The target is 6-phosphogluconolactonase from Sulfobacillus, an enzyme of the pentose phosphate pathway. The site combines its N-terminal strand with helices and loops near its C-terminus, and the binder is a nanobody.

Target sequence: MSDPILHVGPTTPDTIHDLAQWLCQEAELAIRDRGRFLLALSGGSTPRQLYTLLAEPSWQQRLDWAHTLVFFSDERDVPPTHPDSNFKMASDALLSHLNPVPQAIYRWHTEYSPAMALADYRHHLTLDNTLPVPPTLDVVLLGLGPEGHTASLFPDRPVLDSEDIVSHTYVPTHNSWRYTFTLPLLNASRHIAFLVTGSEKQEIIDQIFTHQAAVPASMIHPVPGDVHWFLDSASAQRLNPNILPS

Starting nanobody: EVQLVESGGGVVQPGGSLRLSCAASGFTFSRYAMYWYRQAAGIERELIASIFEGGSTYYVDSVKGRFTISRDNSENTMYLQMNSLRAEDTGLYYCAKSRFRIRSDDPPVGIVGYWGQGTLVTVSS

Structure prediction before any mutation:
């Protein structure tokens, strides 16, 4: 397994700029080599800042949205207009502002029965059965919870053992149902990009990198793909080289 | 197996110079942050300089302006040029490799994964 790549910015805005620049470079390569860019977005307040940046006029033109297909790595089981919807947040911050529009925007159809919503999303992820199962996405953006969850993959939940590429799963700690990418799909991706900022994340980052904690985020090992972690100084505070190895 | 072999230590007068080398093997040298640490008698190892994948550097205040870290990726070798040496620079100098790839020089983050055996520098009149 290749080692993860850590990108640490001095501040949250610097880290977001680094990720945005890296994202545009990866989109350019994917489109040059394969004709399209398959991008999965996440929810959360830090990704919203990234989306706001990418929506700025000077940034919109750095990424070829007309050759980009947009997916969501997880979604709350609520209507797409609900304030908790990841699609609503991403649309308000980025997707509704894009000109030109993305080649495709594939939201979770949470208004369907779960079986139909999963079947619909599998169909989109394979580009109407033109891609293998699991498909290889180009970039999947992910966050990190304080307990090490990512997407809607929580510690000690049955979804971690799924052999499907997507799942509908209950999250007891949030009392909510979620649609989520699974480990088989994440581990088939070209680039996993974790965006993790703020001092409240310093303990879980230390547990993952210093103590090799067995948490959902640390189960993501794409092959031959890679894993990038975009951190700020606050989230990486315990990764100081003056600290002797444990 | 990762191996880090330091050389170039010795005895030198105050105000003198030494150049340390760290020969690295068993990993893709150009992809990893590398560090110099030193350990004086009775003191914990302290970081003194870092060099990152892109060639950017970091120095602690006590050596800034006197020491220069560098790397030659074609020779898999890191260097420490030490000038204007002082008695307090006496100690065992360790080459170190980061555990993970790190694309940052500000802040200087890292976790040491591997150490060399050390090379002794003595600054005495």
């Amino acid at each position: 397994m290749s080692d993860p790549i850590l990108h640490v910015g001095p501040t949250t805005p610097d880290t977001i700029h680094d990720l945005a620049q890296w994202l545009c470079q990866e989109a350019e390569l994917a489109i040059r080599d394969r004709g399209r860019f398959l991008l999965a977005l996440s929810g959360g307040s830090t990704p919203r800042q990234l989306y706001t940046l990418l929506a700025e006029p000077s940034w919109q033109q750095r990424l070829d949205w007309a050759h980009t297909l947009v997916f969501f790595s997880d979604e709350r089981d609520v209507p797409p207009t609900h304030p908790d919807s990841n699609f609503k947040m991403a649309s308000d911050a980025l997707l509704s502002h894009l000109n030109p529009v993305p080649q495709a925007i594939y939201r979770w159809h949470t208004e369907y029965s779960p079986a139909m919503a999963l079947a619909d999303y599998r169909h989109h992820l394979t580009l109407d059965n033109t891609l293998p199962v699991p498909p290889t996405l180009d970039v999947v953006l992910l966050g990190l919870g304080p307990e090490g969850h990512t997407a809607s993959l929580f510690p000690d939940r049955p979804v971690l053992d799924s052999e499907d590429i997507v799942s509908h799963t209950y999250v007891p700690t949030h009392n909510s149902w979620r649609y989520t990418f699974t480990l088989p799909l994440l581990n088939a991706s070209r680039h996993i990009a974790f965006l993790v900022t703020g001092s409240e994340k310093q303990e879980i980052i230390d547990q993952i990198f210093t103590h090799q904690a067995a948490v959902p985020a640390s189960m993501i090992h794409p092959v031959p793909g890679d894993v990038h972690w975009f951190l700020d100084s606050a989230s990486a505070q315990r990764l100081n080289p003056n600290i002797l190895p444990s | 197996e990762v191996q880090l072999v330091e050389s170039g230590g010795g005895v030198v007068q105050p105000g003198g110079s030494l150049r340390l080398s760290c020969a690295a093997s068993g990993f893709t040298f150009s992809r990893y942050a590398m560090y110099w640490y030193r350990q004086a008698a009775g003191i914990e190892r302290e970081l003194i300089a870092s060099i990152f994948e892109g060639g950017s550097t970091y120095y602690v205040d006590s050596v800034k302006g006197r020491f220069t870290i560098s790397r030659d990726n074609s020779e898999n070798t890191m260097y420490l040029q030490m000038n204007s040496l002082r008695a307090e620079d006496t100690g065992l100098y360790y080459c170190a490799k980061s555990r993970f790839r790190i694309r940052s020089d500000d802040p200087p983050v890292g976790i040491v994964g591997y150490w060399g055996q050390g090379t002794l520098v003595t600054v005495s009149s």

Numbering runs sequentially along each chain, without an antibody scheme. The target's strand spans I5 to G9, flanked by D3, P4 and P10, and the rest of the site includes F209, T210, S233, A236 and L239 to N242. The nanobody's CDR3 makes most of the contacts, pairing its backbone with the strand and covering nonpolar side chains nearby. All structures here are computer models, and every effect on binding is predicted from them rather than measured. Each mutant is compared with the parent sequence, meaning the best design so far.

I111V, in CDR3, is predicted to be helpful and is carried forward. Isoleucine lies against the target's F209, T210 and L239, whereas valine, one carbon smaller, keeps only L239. Elsewhere some packing is lost, but binder F100 reaches target L6 and binder R103 gains a backbone hydrogen bond to target V8. The smaller side chain may let the loop settle along the strand.

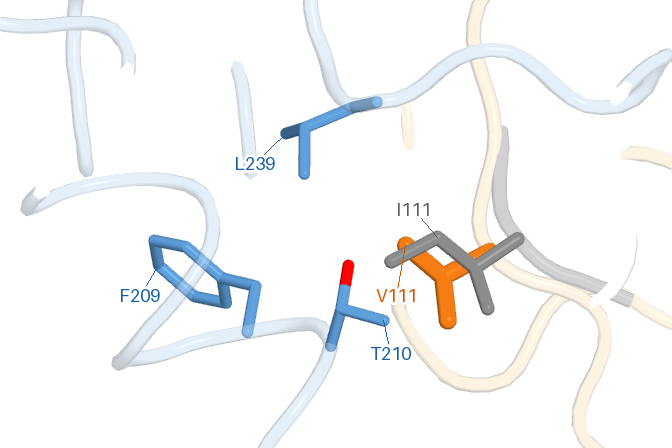
I111V beside target F209, T210 and L239, with the old side chain gray, the new one orange and target residues blue. These views use one predicted model apiece and draw its polar contacts as dashes; the text counts only contacts that most of the models share.

The CDR3 mutant R101H is predicted to bind more weakly. Histidine retains the packing on target I5 and the backbone bond to L6, and adds one to P4, while binder D106 loses its hydrogen bond to target S233. Extra backbone pairing does not seem to make up for removing arginine.

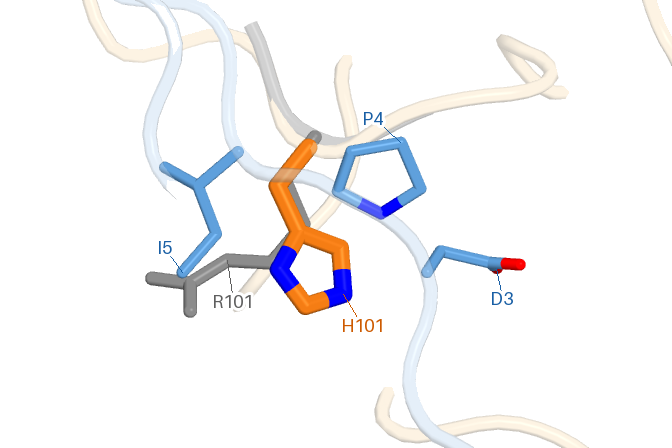
R101H with target D3, P4 and I5.

For F100G, the predicted effect is strongly negative. The CDR3 phenylalanine rests on the target's P4, L6 and F209, and with glycine the nanobody cannot be placed reliably. Losing nonpolar cover and loosening the backbone could both contribute.

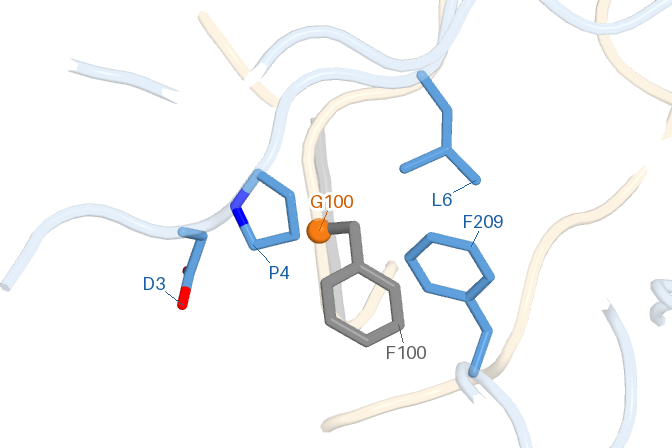
F100G laid onto the parent's pose, with target D3, P4, L6 and F209.

V109M, further along CDR3, is disfavored by the calculation. Valine only grazes target V8, L239 and P241, while methionine packs against V8, S233 and A236. However, binder R103 loses its backbone bond to target V8 and binder D106 leaves target P10, so fitting this flexible side chain may disturb the loop.

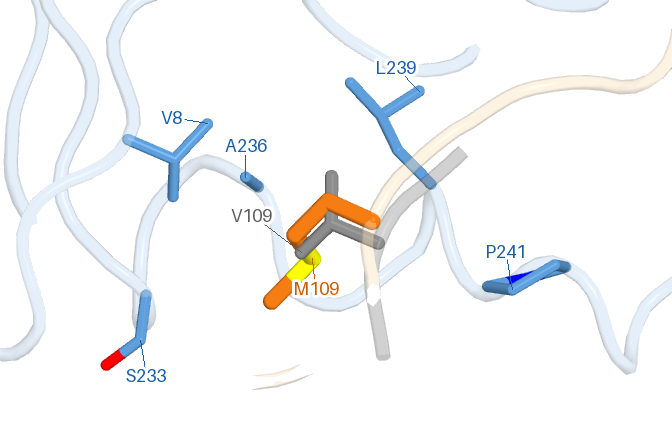
V109M among target V8, S233, A236, L239 and P241.

In CDR1, Y32N is predicted to be harmful. Tyrosine hydrogen-bonds to the target's D3, but asparagine finds no lasting partner, probably because it is too short. Binder D106 also loses its hold on target P10 and S233.

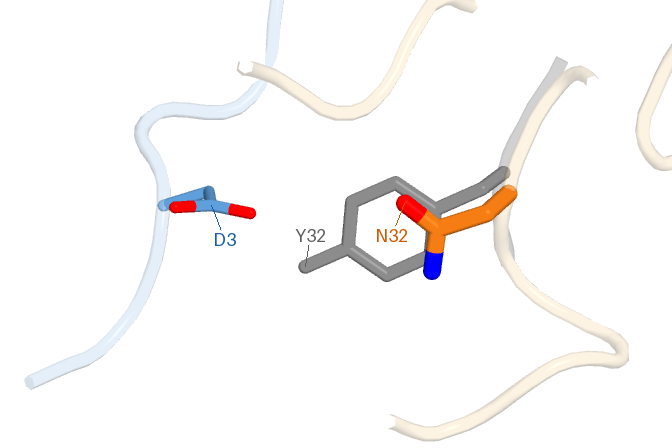
Y32N and target D3.

F100R is predicted to destabilize the complex severely. The ring's packing on target P4, L6 and F209 gives way to a model with no dependable binding arrangement. Arginine has bulk, but its charge presumably suits this nonpolar patch poorly.

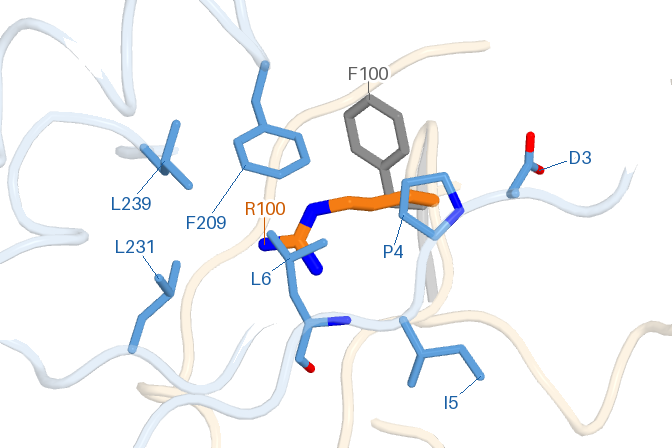
F100R laid onto the parent's pose, with target D3, P4, I5, L6, F209, L231 and L239.

V109F is predicted to be harmless but brings no clear gain, so valine stays. Phenylalanine replaces valine's glancing contacts with packing on target V8, S233 and A236. Methionine reaches the same residues, so phenylalanine may fare better than it because the loop's other contacts survive.

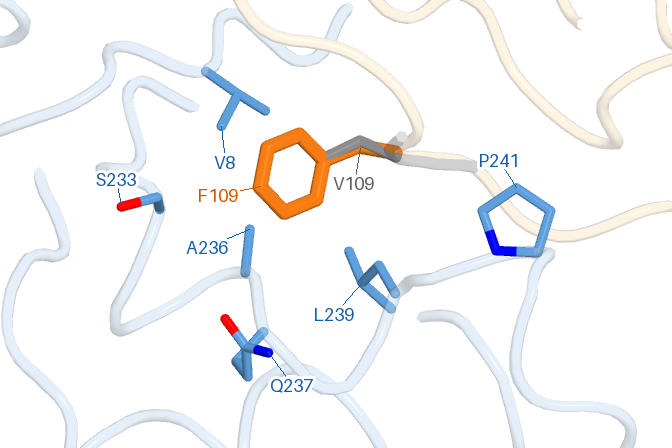
V109F among target V8, S233, A236, Q237, L239 and P241.

The calculation strongly disfavors Y32H. The tyrosine hydroxyl is removed from the position that bonds to target D3, and no trustworthy pose emerges. Histidine, like asparagine, may lack the reach, though the contacts do not explain why it fares worse.

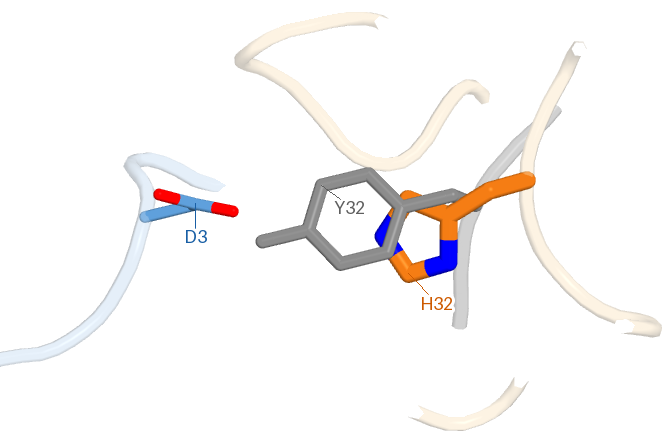
Y32H and target D3.

The F100V mutant is predicted to bind more tightly, and the mutation joins I111V in the parent sequence. Valine covers the same target P4, L6 and F209 as phenylalanine. Binder R101 gains a backbone bond to target P4, and binder S104 and P107 pack on target V8, although R103 loses its bond there. Set beside glycine and arginine, this suggests that the position needs a nonpolar side chain but no ring. Valine's preference for extended backbones may also help.

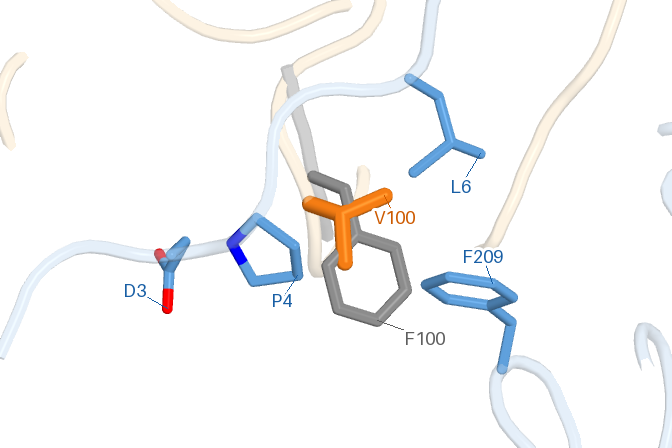
F100V with target D3, P4, L6 and F209.

P107V, in CDR3, has a strongly positive predicted effect and is kept as well. Valine preserves proline's packing on target V8 and S233 and extends it to P10. Binder R103 regains its backbone bond to target V8, while in the framework Y37 packs on target P241 and L47 forms a backbone hydrogen bond to target N242. Losses include binder V100's contact with target F209 and binder S104's bond to target V8. Releasing proline's ring constraint plausibly lets the loop follow the strand more closely.

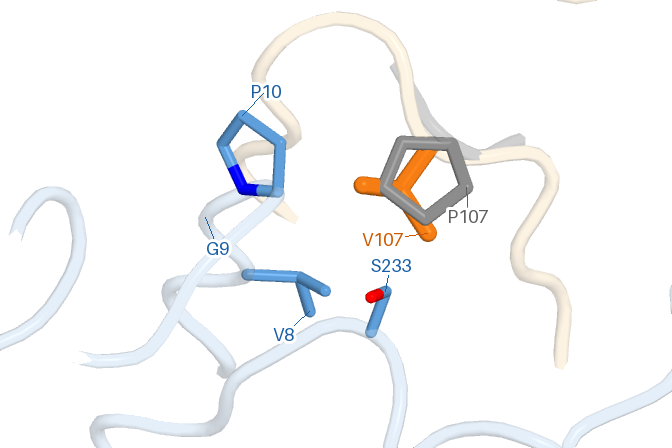
P107V with target V8, G9, P10 and S233.

V100P is predicted to be very harmful. Valine sits against target L6, whereas the proline mutant has no convincing docked position. Proline is also nonpolar, but it lacks an amide hydrogen and restricts the backbone, which probably disrupts the strand pairing beside it.

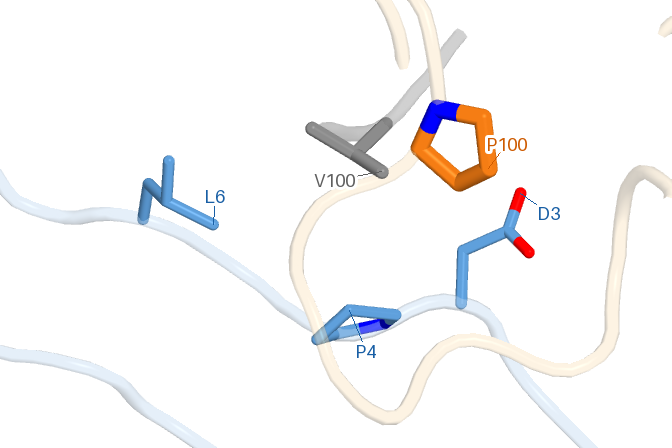
V100P laid onto the parent's pose, with target D3, P4 and L6.

With P108G, the nanobody is predicted to bind far more weakly. This CDR3 proline packs against target P241, while glycine merely brushes L239, N240 and P241. The recent gains at binder Y37, L47 and R103 disappear, though V100 and S104 recover contacts. Unlike the proline formerly at 107, this one seems to brace a useful loop shape.

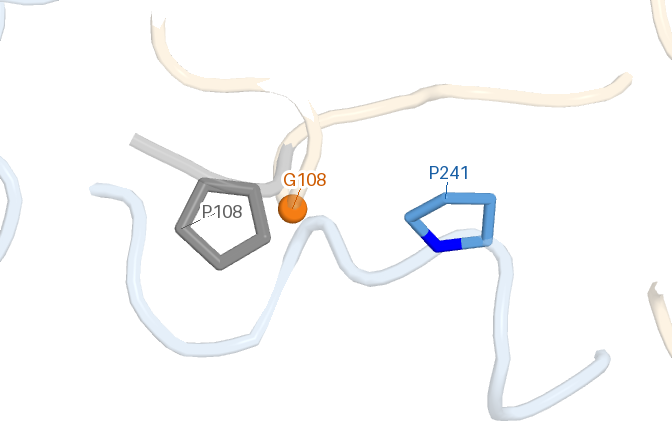
P108G and target P241.

The predicted effect of F52L, in CDR2, is negative. Neither phenylalanine nor leucine touches the target consistently, so the contacts leave this result unexplained.

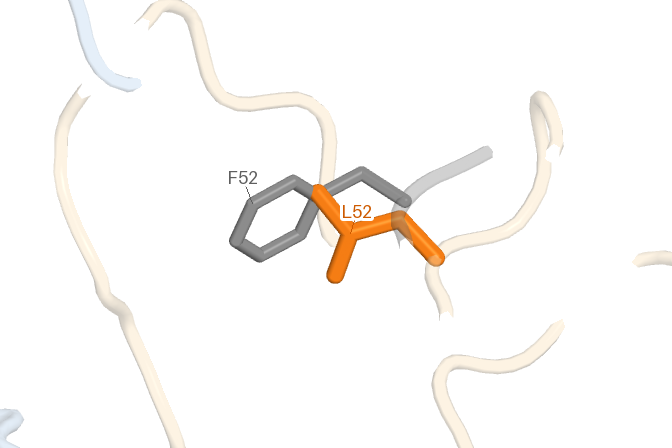
F52L, with no target residue close enough to draw.

Back in CDR3, R103W is predicted to destabilize the complex. The backbone bonds to target L6 and V8 persist, but side-chain packing shifts from target I5 to H7. The rigid indole may fit along the strand less well than arginine's long, polar-tipped chain.

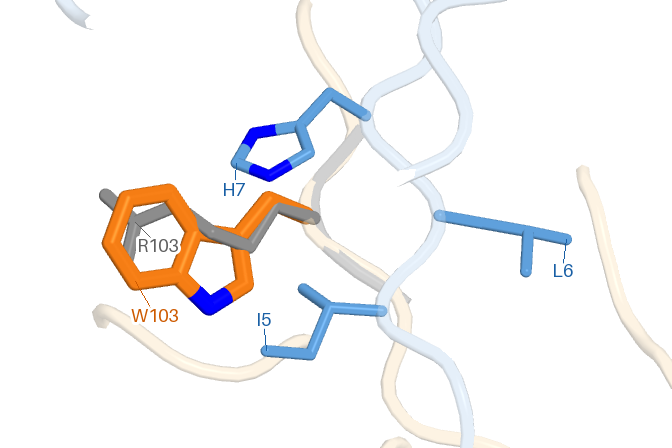
R103W with target I5, L6 and H7.

R101K is disfavored by the calculation. Lysine keeps the positive charge, the backbone bonds to target P4 and L6, and the packing on I5, but binder R103 slips off I5. Since histidine also falls short, arginine's length or flat guanidinium group may matter beyond charge alone.

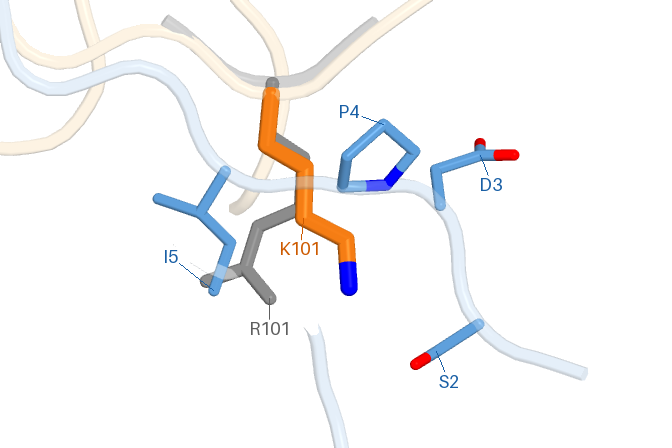
R101K with target S2, D3, P4 and I5.

The R103M mutant is predicted to bind more weakly. Methionine retains the backbone bonds to target L6 and V8 and the packing on I5, and also touches H7. These contacts do not account for the loss, although both replacements tried here remove a positive charge.

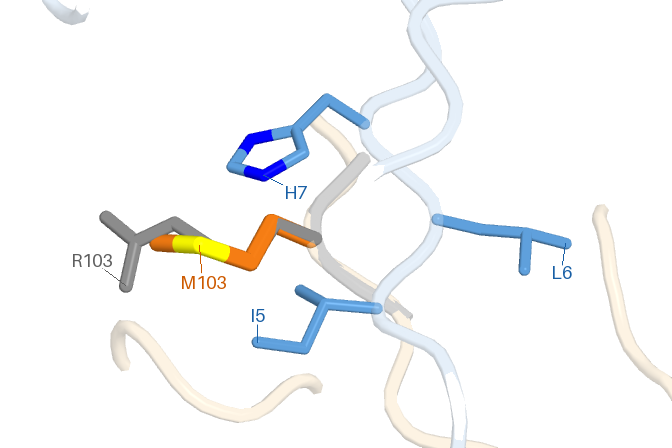
R103M with target I5, L6 and H7.

The best design overall carries F100V, P107V and I111V. It is predicted to bind far more tightly than the starting nanobody, and its interface is modelled with confidence.

Final nanobody: EVQLVESGGGVVQPGGSLRLSCAASGFTFSRYAMYWYRQAAGIERELIASIFEGGSTYYVDSVKGRFTISRDNSENTMYLQMNSLRAEDTGLYYCAKSRVRIRSDDVPVGVVGYWGQGTLVTVSS

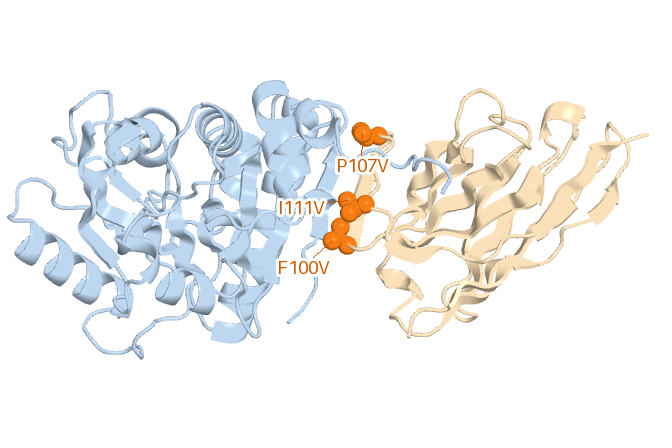
The whole final complex, with the target pale blue, the binder pale orange and the side chains changed by F100V, P107V and I111V as orange spheres.

For this target, the predictions favor a CDR3 that pairs with the N-terminal strand. The backbones of binder R101, R103 and D105 bond along target P4, L6 and V8, while binder G110 anchors the loop to target L239. Compact nonpolar side chains suit the surrounding surface: in the final model, valine at 100 covers target L6, valine at 107 covers V8, P10 and S233, and valine at 111 covers F209 and L239. Valine suffices at 109, where phenylalanine is tolerated and methionine is disfavored.

The predictions also favor arginines at 101 and 103 over target I5, tyrosine at 32 to reach target D3, and proline at 108, which joins framework Y37 and L47 around target P241. They argue against glycine, proline or arginine at 100, shorter polar residues at 32, glycine at 108 and leucine at 52. Added side-chain contact alone is a poor guide, and a mutation is best judged by how the whole loop then lies against the target.